The binder covers a patch of a Sphingobacterium response regulator transcription factor where a short loop, carrying phenylalanine, leucine and serine, runs between helices. Those helices add histidines, a proline and several charged side chains to the surface.

Target sequence: MCSKFERILSTSNKKIKTFTPREIEVLQYFSEGYSVAETASKTFLSPHTVVAHRRKMMAKAECQTIGQMLKYAREHNLI

Starting design, a 73-residue minibinder: MSLLEFLGISPEENPRIAQTAREQLEATVDFVREGGDVEEAMRVSLEEGPEQMREIFRRVYEYFFRNRERLLQ

In silico complex, binder last:
């Protein structure tokens, strides 16, 4: 039970745990409606780097759109 | 020589800037590996990025070009 339970929890949390604190910060700005340029200014990143973080997060969440990713994040209390 | 040594940045004194520089280098390497136009990415970063970071971004690109073989392995 403990080992199986831990595997179930680990699987359930895998997408959540793979987001870095920086990725969550970027995701938070997108959830608030900020553009790539505005997010770059807020985080001191280049726009290119912001897009790279967004792309990595979408790949980790296996989402095809930013809207799907934001819905997922809200449902899991990541934002 | 590491990126932060090249930039002359102490991660203890400037942790946010140090993290930003490392993130930009990683994003640049990944973009080039995927066949991206690094010259276009550089122009966008320097012209459209936060102005206070422009010199740091420029030096990160300089570091990338000087070390590209090692970085792209």
């Amino acid at each position: 039970m403990c080992s199986k339970f831990e595997r179930i929890l680990s699987t359930s949390n895998k997408k959540i745990k793979t987001f870095t604190p920086r990725e969550i910060e970027v995701l938070q700005y997108f959830s608030e409606g900020y553009s790539v340029a505005e997010t770059a200014s807020k985080t001191f990143l280049s726009p290119h780097t912001v897009v790279a973080h967004r792309r990595k997060m979408m790949a980790k969440a296996e989402c095809q759109t930013i809207g799907q990713m934001l819905k997922y994040a809200r449902e899991h209390n990541l934002i | 020589m590491s990126l932060l040594e090249f930039l002359g940045i102490s991660p203890e004194e400037n942790p946010r800037i140090a993290q930003t520089a490392r993130e930009q280098l990683e994003a640049t390497v990944d973009f080039v590996r995927e066949g991206g136009d690094v010259e276009e990415a550089m122009r966008v970063s320097l012209e459209e990025g936060p102005e206070q970071m422009r010199e740091i971004f420029r030096r990160v690109y300089e570091y990338f070009f000087r070390n590209r073989e090692r970085l792209l392995q």

The structures and effects described here are a model's predictions, plausible but not verified by measurement. Each mutant is made from the working design, the best so far, and compared with it.

## Mutant 1: position 16

What does p.Arg16Tyr do in the binder's second helix?

Result: Predicted binding is essentially unchanged, and the starting design remains the working design. Arginine lies against target Phe44. Tyrosine keeps that contact, adds others with target Arg22 and Thr43, and hydrogen-bonds to Arg22, Glu25 and the Thr43 backbone. A richer set of contacts need not make a better design.

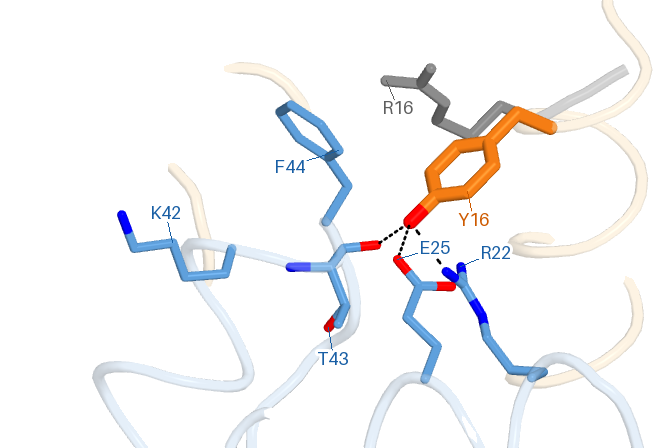
The site of p.Arg16Tyr, with the old side chain in gray, the new one in orange and target Arg22, Glu25, Lys42, Thr43 and Phe44 in blue. Dashes in these pictures mark polar contacts in a single prediction; the discussion ignores those that don't recur across predictions.

## Mutant 2: position 41

How does the binder fare with p.Ala41Ser in its third helix?

Result: This replacement is predicted to boost binding and enters the working design. Alanine only rests against target His48, whereas serine also hydrogen-bonds to it. Adding a hydroxyl with little extra bulk probably suits the polar histidine ring. Elsewhere, the backbone of binder Ala27 bonds to His48, and binder Arg16 trades target Phe44 for a salt bridge with Glu25.

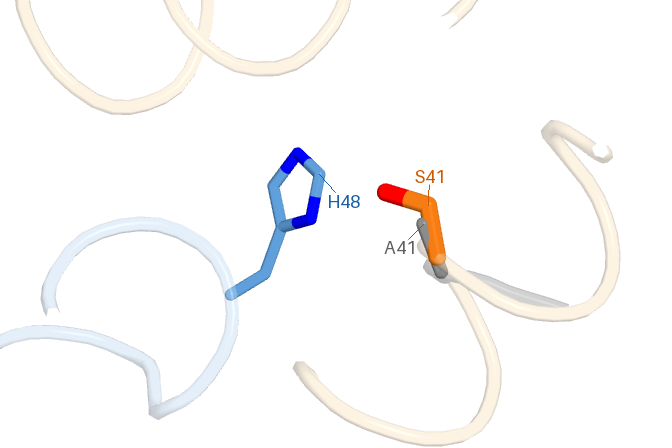
The p.Ala41Ser replacement beside target His48.

## Mutant 3: positions 31 and 48

What follows from pairing p.Phe31Leu in the second helix with p.Glu48Asn in the third?

Result: The mutant ranks far lower and is set aside. Leucine still meets target His48, as phenylalanine did, and asparagine, like glutamate, only grazes target Pro47. Binder Gln24 loses its hydrogen bonds to target Ser46 and Thr49. Losing the aromatic ring or the charge could matter, but the contacts do not clearly explain so large a drop.

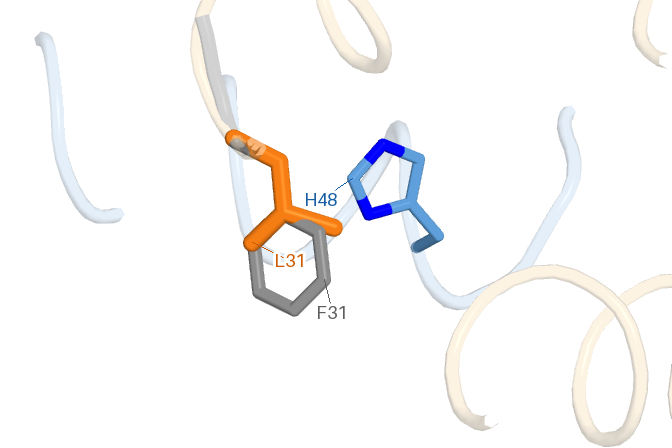
The p.Phe31Leu replacement beside target His48.

## Mutant 4: position 45

What is the effect of p.Ser45Asp in the third helix?

Result: The mutant is predicted to bind more tightly and becomes the working design. Aspartate keeps serine's hydrogen bond to target Ser46, fits against that residue and also bonds to the backbone of target His48. A carboxylate suits the exposed backbone NH groups at the start of a helix, which may explain the gain.

Binder Pro50 also reaches target Ala40 and Ser41. The gain comes despite lost hydrogen bonds from binder Thr20 to target Arg22 and from binder Gln24 to target Ser46 and Thr49.

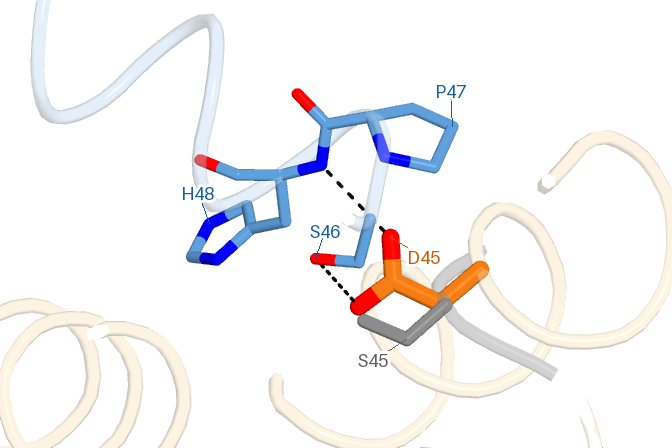
The p.Ser45Asp replacement with target Ser46, Pro47 and His48.

## Mutant 5: positions 23 and 26

How do p.Glu23Trp and p.Glu26Lys, both in the second helix, affect the design?

Result: Together they are predicted to diminish binding sharply, so neither is kept. Tryptophan retains contact with target Arg22 and His53 and adds Leu45, but cannot form the salt bridge that Glu23 made with Arg22. Binder Glu26 paired with target Lys56, while the new lysine finds no lasting partner. This positive stretch of the target probably prefers acids, though the blame cannot be divided between the replacements.

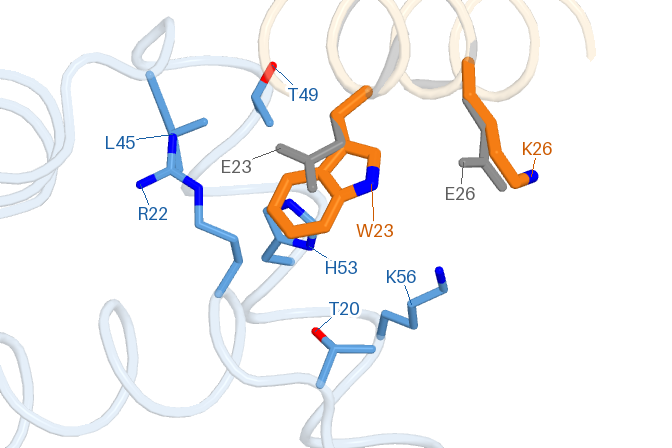
The p.Glu23Trp and p.Glu26Lys replacements with target Arg22, Leu45, His53 and Lys56.

## Mutant 6: position 50

What happens with p.Pro50Gln, in the loop before the binder's fourth helix?

Result: It ranks lower, and proline stays. Proline nestles against target Ala40, Ser41, Phe44 and Leu45. Glutamine touches Phe44 and hydrogen-bonds to the Ser41 backbone, but gives up the rest. Contacts from binder Val44 to target Pro47 and from binder Gln52 to target Phe44 also disappear. New polar bonds elsewhere apparently cannot make up for a compact ring that fits the surface and stiffens the loop.

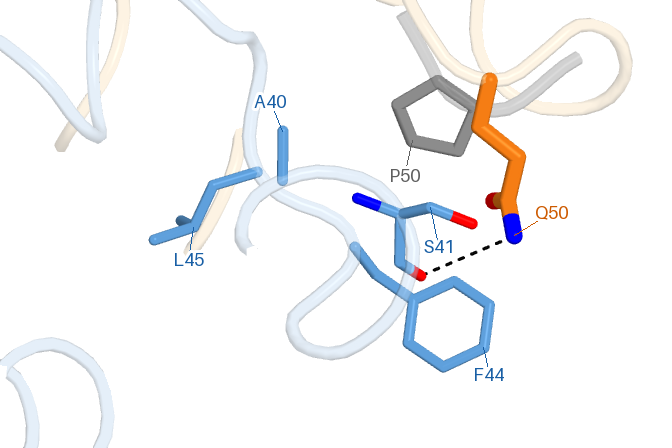
The p.Pro50Gln replacement with target Ala40, Ser41, Phe44 and Leu45.

## Mutant 7: position 23

Does p.Glu23Gln change the picture in the second helix?

Result: Weaker binding is predicted, so glutamate is retained. Glutamine hydrogen-bonds to target His53 but loses both the salt bridge and the close contact with target Arg22. Binder Thr20 regains its bond to Arg22, while binder Pro50 leaves target Leu45. Since the swapped side chains are nearly the same size, the negative charge is probably what matters, consistent with mutant 5.

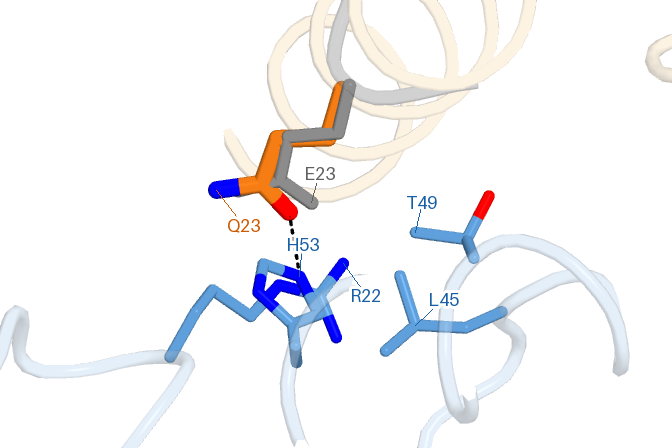
The p.Glu23Gln replacement with target Arg22, Leu45, Thr49 and His53.

## Mutant 8: position 44

Where does p.Val44Arg, in the third helix, leave the design?

Result: It ranks about level with the working design and is not adopted. Valine and arginine both lie against target Pro47. The hydrocarbon stem of arginine can probably stand in for valine, while its charge gains no partner on the target.

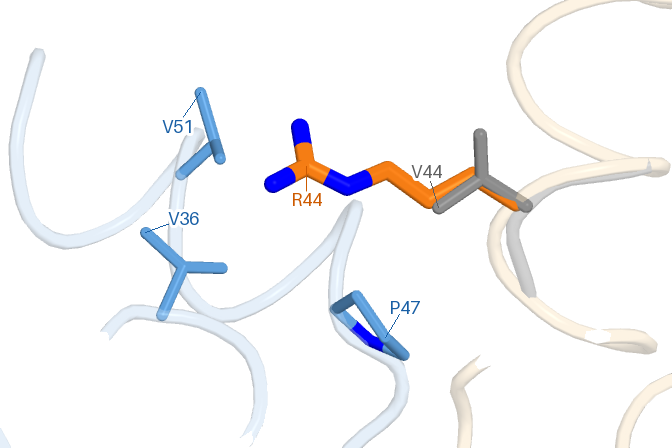
The p.Val44Arg replacement with target Val36, Pro47 and Val51.

## Mutant 9: position 57

What comes of p.Phe57Lys in the fourth helix?

Result: The mutant is predicted to bind far more weakly and is dropped. Phenylalanine sits against target Leu45 and Ser46. With lysine, the model cannot place the binder reliably, so no new contacts can be described. Putting a charge in place of a hydrophobic ring may disrupt the interface, the binder's own core or both.

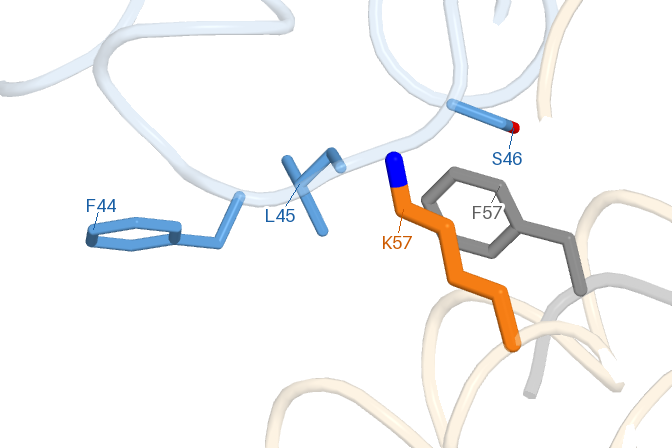
The p.Phe57Lys replacement with target Phe44, Leu45 and Ser46.

## Mutant 10: positions 27 and 57

What about p.Ala27Pro in the second helix together with p.Phe57Gln in the fourth?

Result: This pair ranks much lower and is not carried forward. Binder Ala27 brushed target His48, Thr49 and Ala52, and binder Phe57 covered target Leu45 and Ser46; the mutant's position on the target is uncertain. Proline tends to break a helix, and glutamine is a polar substitute for the ring, so either could be responsible.

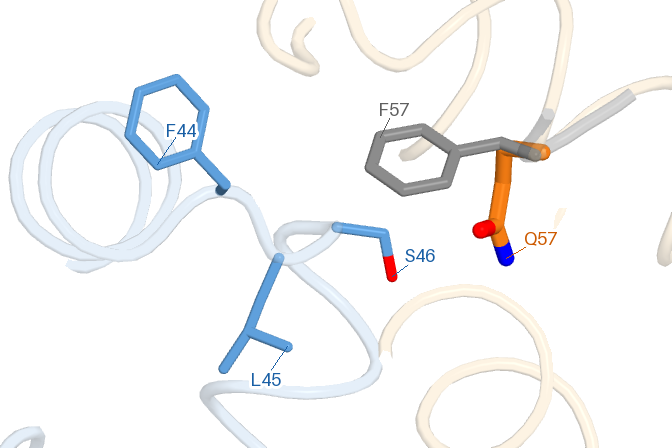
The p.Phe57Gln replacement with target Phe44, Leu45 and Ser46.

## Mutant 11: positions 34 and 53

How does p.Glu34Tyr in the second helix fare alongside p.Met53Val in the fourth?

Result: The combination is predicted to diminish binding, and the working design stands. Tyrosine only skims target Arg55, with which glutamate formed a salt bridge. Valine, like methionine, touches target Phe44. Binder Asp30 pairs with target Lys56, and binder Val44 and Asp45 settle against target His48. The lost bridge is a plausible cause, but the shorter side chain at 53 may contribute.

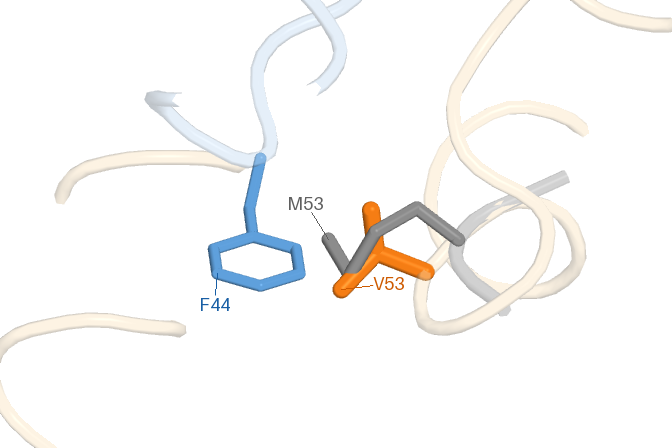
The p.Met53Val replacement beside target Phe44.

## Mutant 12: position 61

What does p.Tyr61Phe do in the fourth helix?

Result: The mutant ranks lower, so tyrosine remains. Tyrosine has only a glancing contact with target His48, and phenylalanine has no steady contact with the target. Binder Asp30 gains a salt bridge to target Lys56. The hydroxyl seems useful, but these contacts do not show why.

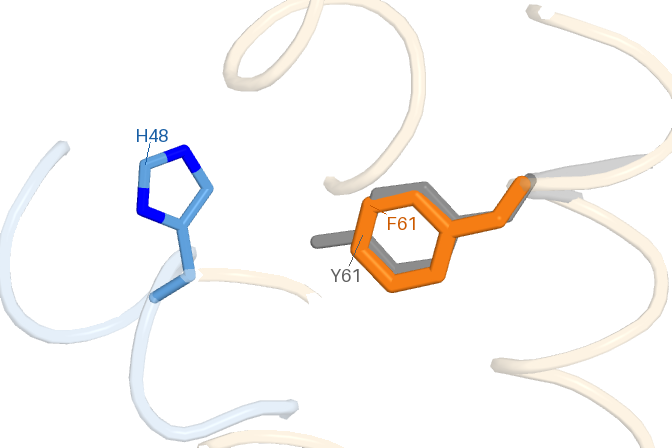
The p.Tyr61Phe replacement near target His48.

## Mutant 13: positions 48 and 49

What happens when p.Glu48Asn, ending the third helix, joins p.Gly49Met in the following loop?

Result: Predicted binding is much weaker, and both are discarded. The original residues only graze target Pro47, yet the mutant has no dependable placement. Glycine may allow a turn that methionine resists. Mutant 3 also carried p.Glu48Asn, which casts suspicion on that replacement without isolating it.

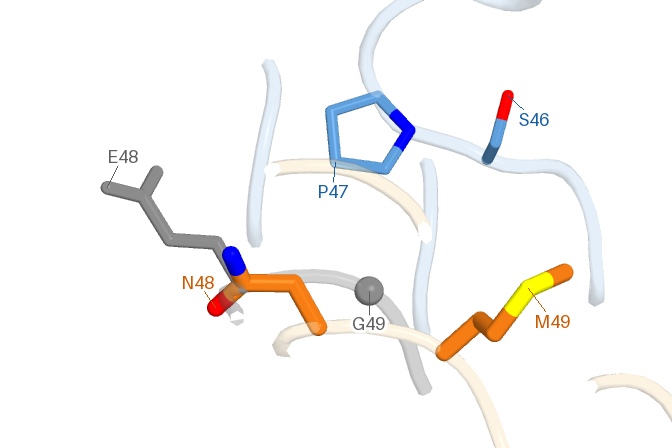
The p.Glu48Asn and p.Gly49Met replacements with target Ser46 and Pro47.

## Mutant 14: positions 20 and 24

What is the outcome of p.Thr20Ile with p.Gln24Leu in the second helix?

Result: The pair is predicted to boost binding, and both join the working design. Isoleucine keeps threonine's contact with target Leu45 and extends to Phe44. Leucine fits against target Ser46 and His48, where glutamine only brushed Ser46 and Thr49. Binder Glu23 now hydrogen-bonds to target His53, and binder Asp30 pairs with target Lys56. Fuller nonpolar coverage of the target's loop probably helps, though neither replacement can be credited alone.

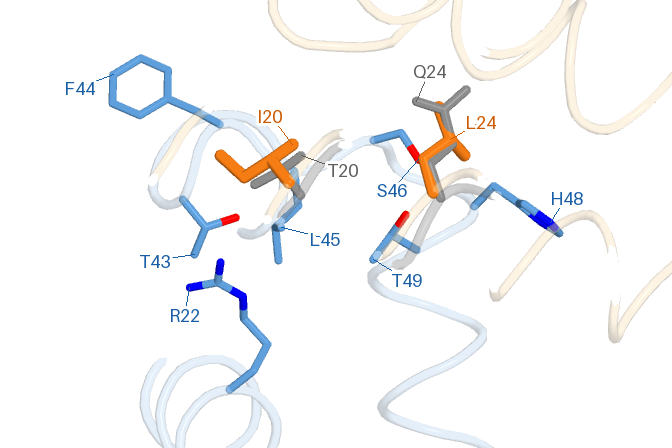
The p.Thr20Ile and p.Gln24Leu replacements with target Phe44, Leu45, Ser46, His48 and Thr49.

## Mutant 15: position 24

How does the same helix respond to p.Leu24Phe?

Result: The mutant ranks far lower, and leucine stays. Phenylalanine keeps leucine's contact with target Ser46 but loses His48. Hydrogen bonds from binder Glu23 to target His53 and from binder Asp45 to target Ser46 also vanish. The rigid ring is probably too bulky for a space that accepts glutamine or leucine.

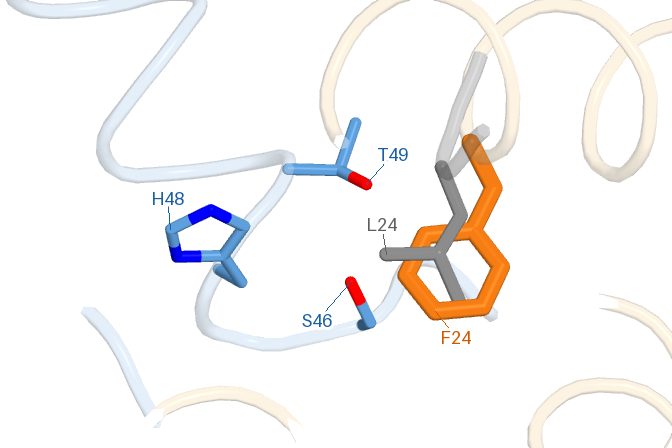
The p.Leu24Phe replacement with target Ser46, His48 and Thr49.

## Mutant 16: position 27

What does p.Ala27His bring to the second helix?

Result: It is predicted to bind more weakly and is not kept. Where alanine made only light contact, histidine presses against target Thr49, Ala52 and Lys56 and hydrogen-bonds to Lys56. Binder Glu23, however, loses its snug fit against target Arg22. The larger side chain may nudge the helix out of place.

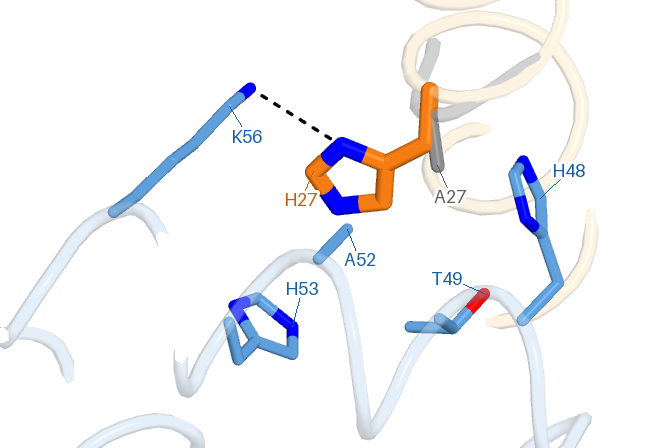
The p.Ala27His replacement with target His48, Thr49, Ala52, His53 and Lys56.

## Mutant 17: position 16

What does p.Arg16Lys do in the second helix?

Result: Predicted binding hardly changes, and arginine is retained. Arginine forms a salt bridge with target Glu25 and a hydrogen bond to the Thr43 backbone, but also sits near the like-charged target Arg22. Lysine makes no persistent contact. Together with mutant 1, this suggests that the position contributes little overall.

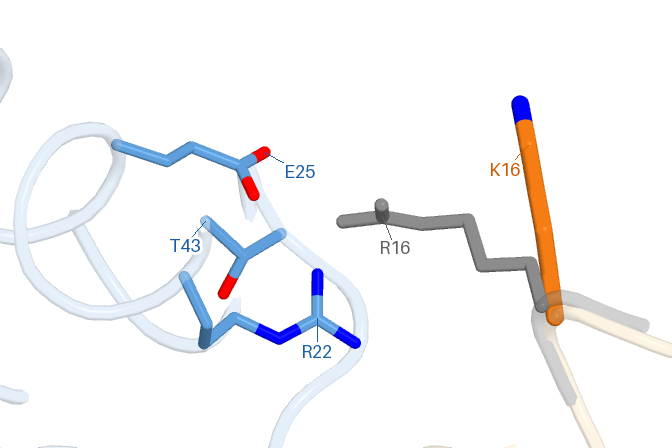
The p.Arg16Lys replacement with target Arg22, Glu25 and Thr43.

## What this target wants

The best design overall is mutant 14, which carries p.Thr20Ile, p.Gln24Leu, p.Ala41Ser and p.Ser45Asp. It ranks far higher than the starting design, and its interface is predicted with confidence.

Final sequence: MSLLEFLGISPEENPRIAQIARELLEATVDFVREGGDVEESMRVDLEEGPEQMREIFRRVYEYFFRNRERLLQ

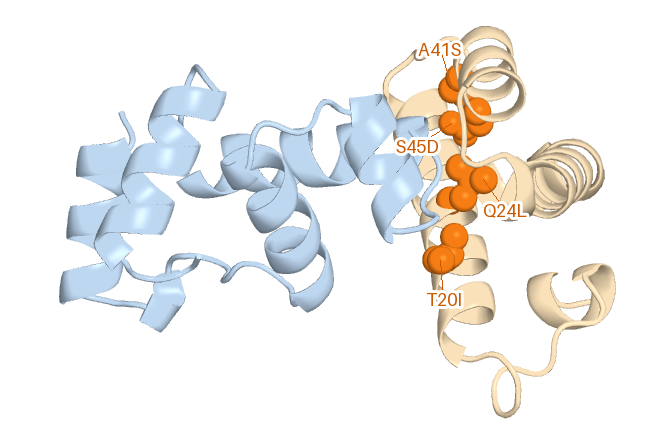
The whole final complex, with the target in pale blue, the binder in pale orange and the side chains that differ from the start as orange spheres.

The predictions favor nonpolar coverage of the target's Phe44–Ser46 loop by binder Ile20, Leu24, Pro50 and Phe57, with Met53 alongside. Around target Ser46 and His48, they favor short polar side chains: aspartate at binder position 45 and serine at 41, although the serine's hydrogen bond is absent from the final model. Binder Phe31 also rests against target His48.

They favor acids facing the target's positive residues, most clearly binder Glu23 opposite Arg22. Binder Glu26 and Asp30 opposite Lys56, and Glu34 opposite Arg55, fit this pattern but were not tested singly. Binder positions 16 and 44 tolerate the replacements tried.

The predictions argue against an aromatic ring at binder position 24, bulk at 27, a polar or charged residue at 57, and removing the acid at 23, the proline at 50 or the hydroxyl at 61. They also suggest leaving the binder's Glu48–Gly49 turn intact, even though it makes little contact with the target.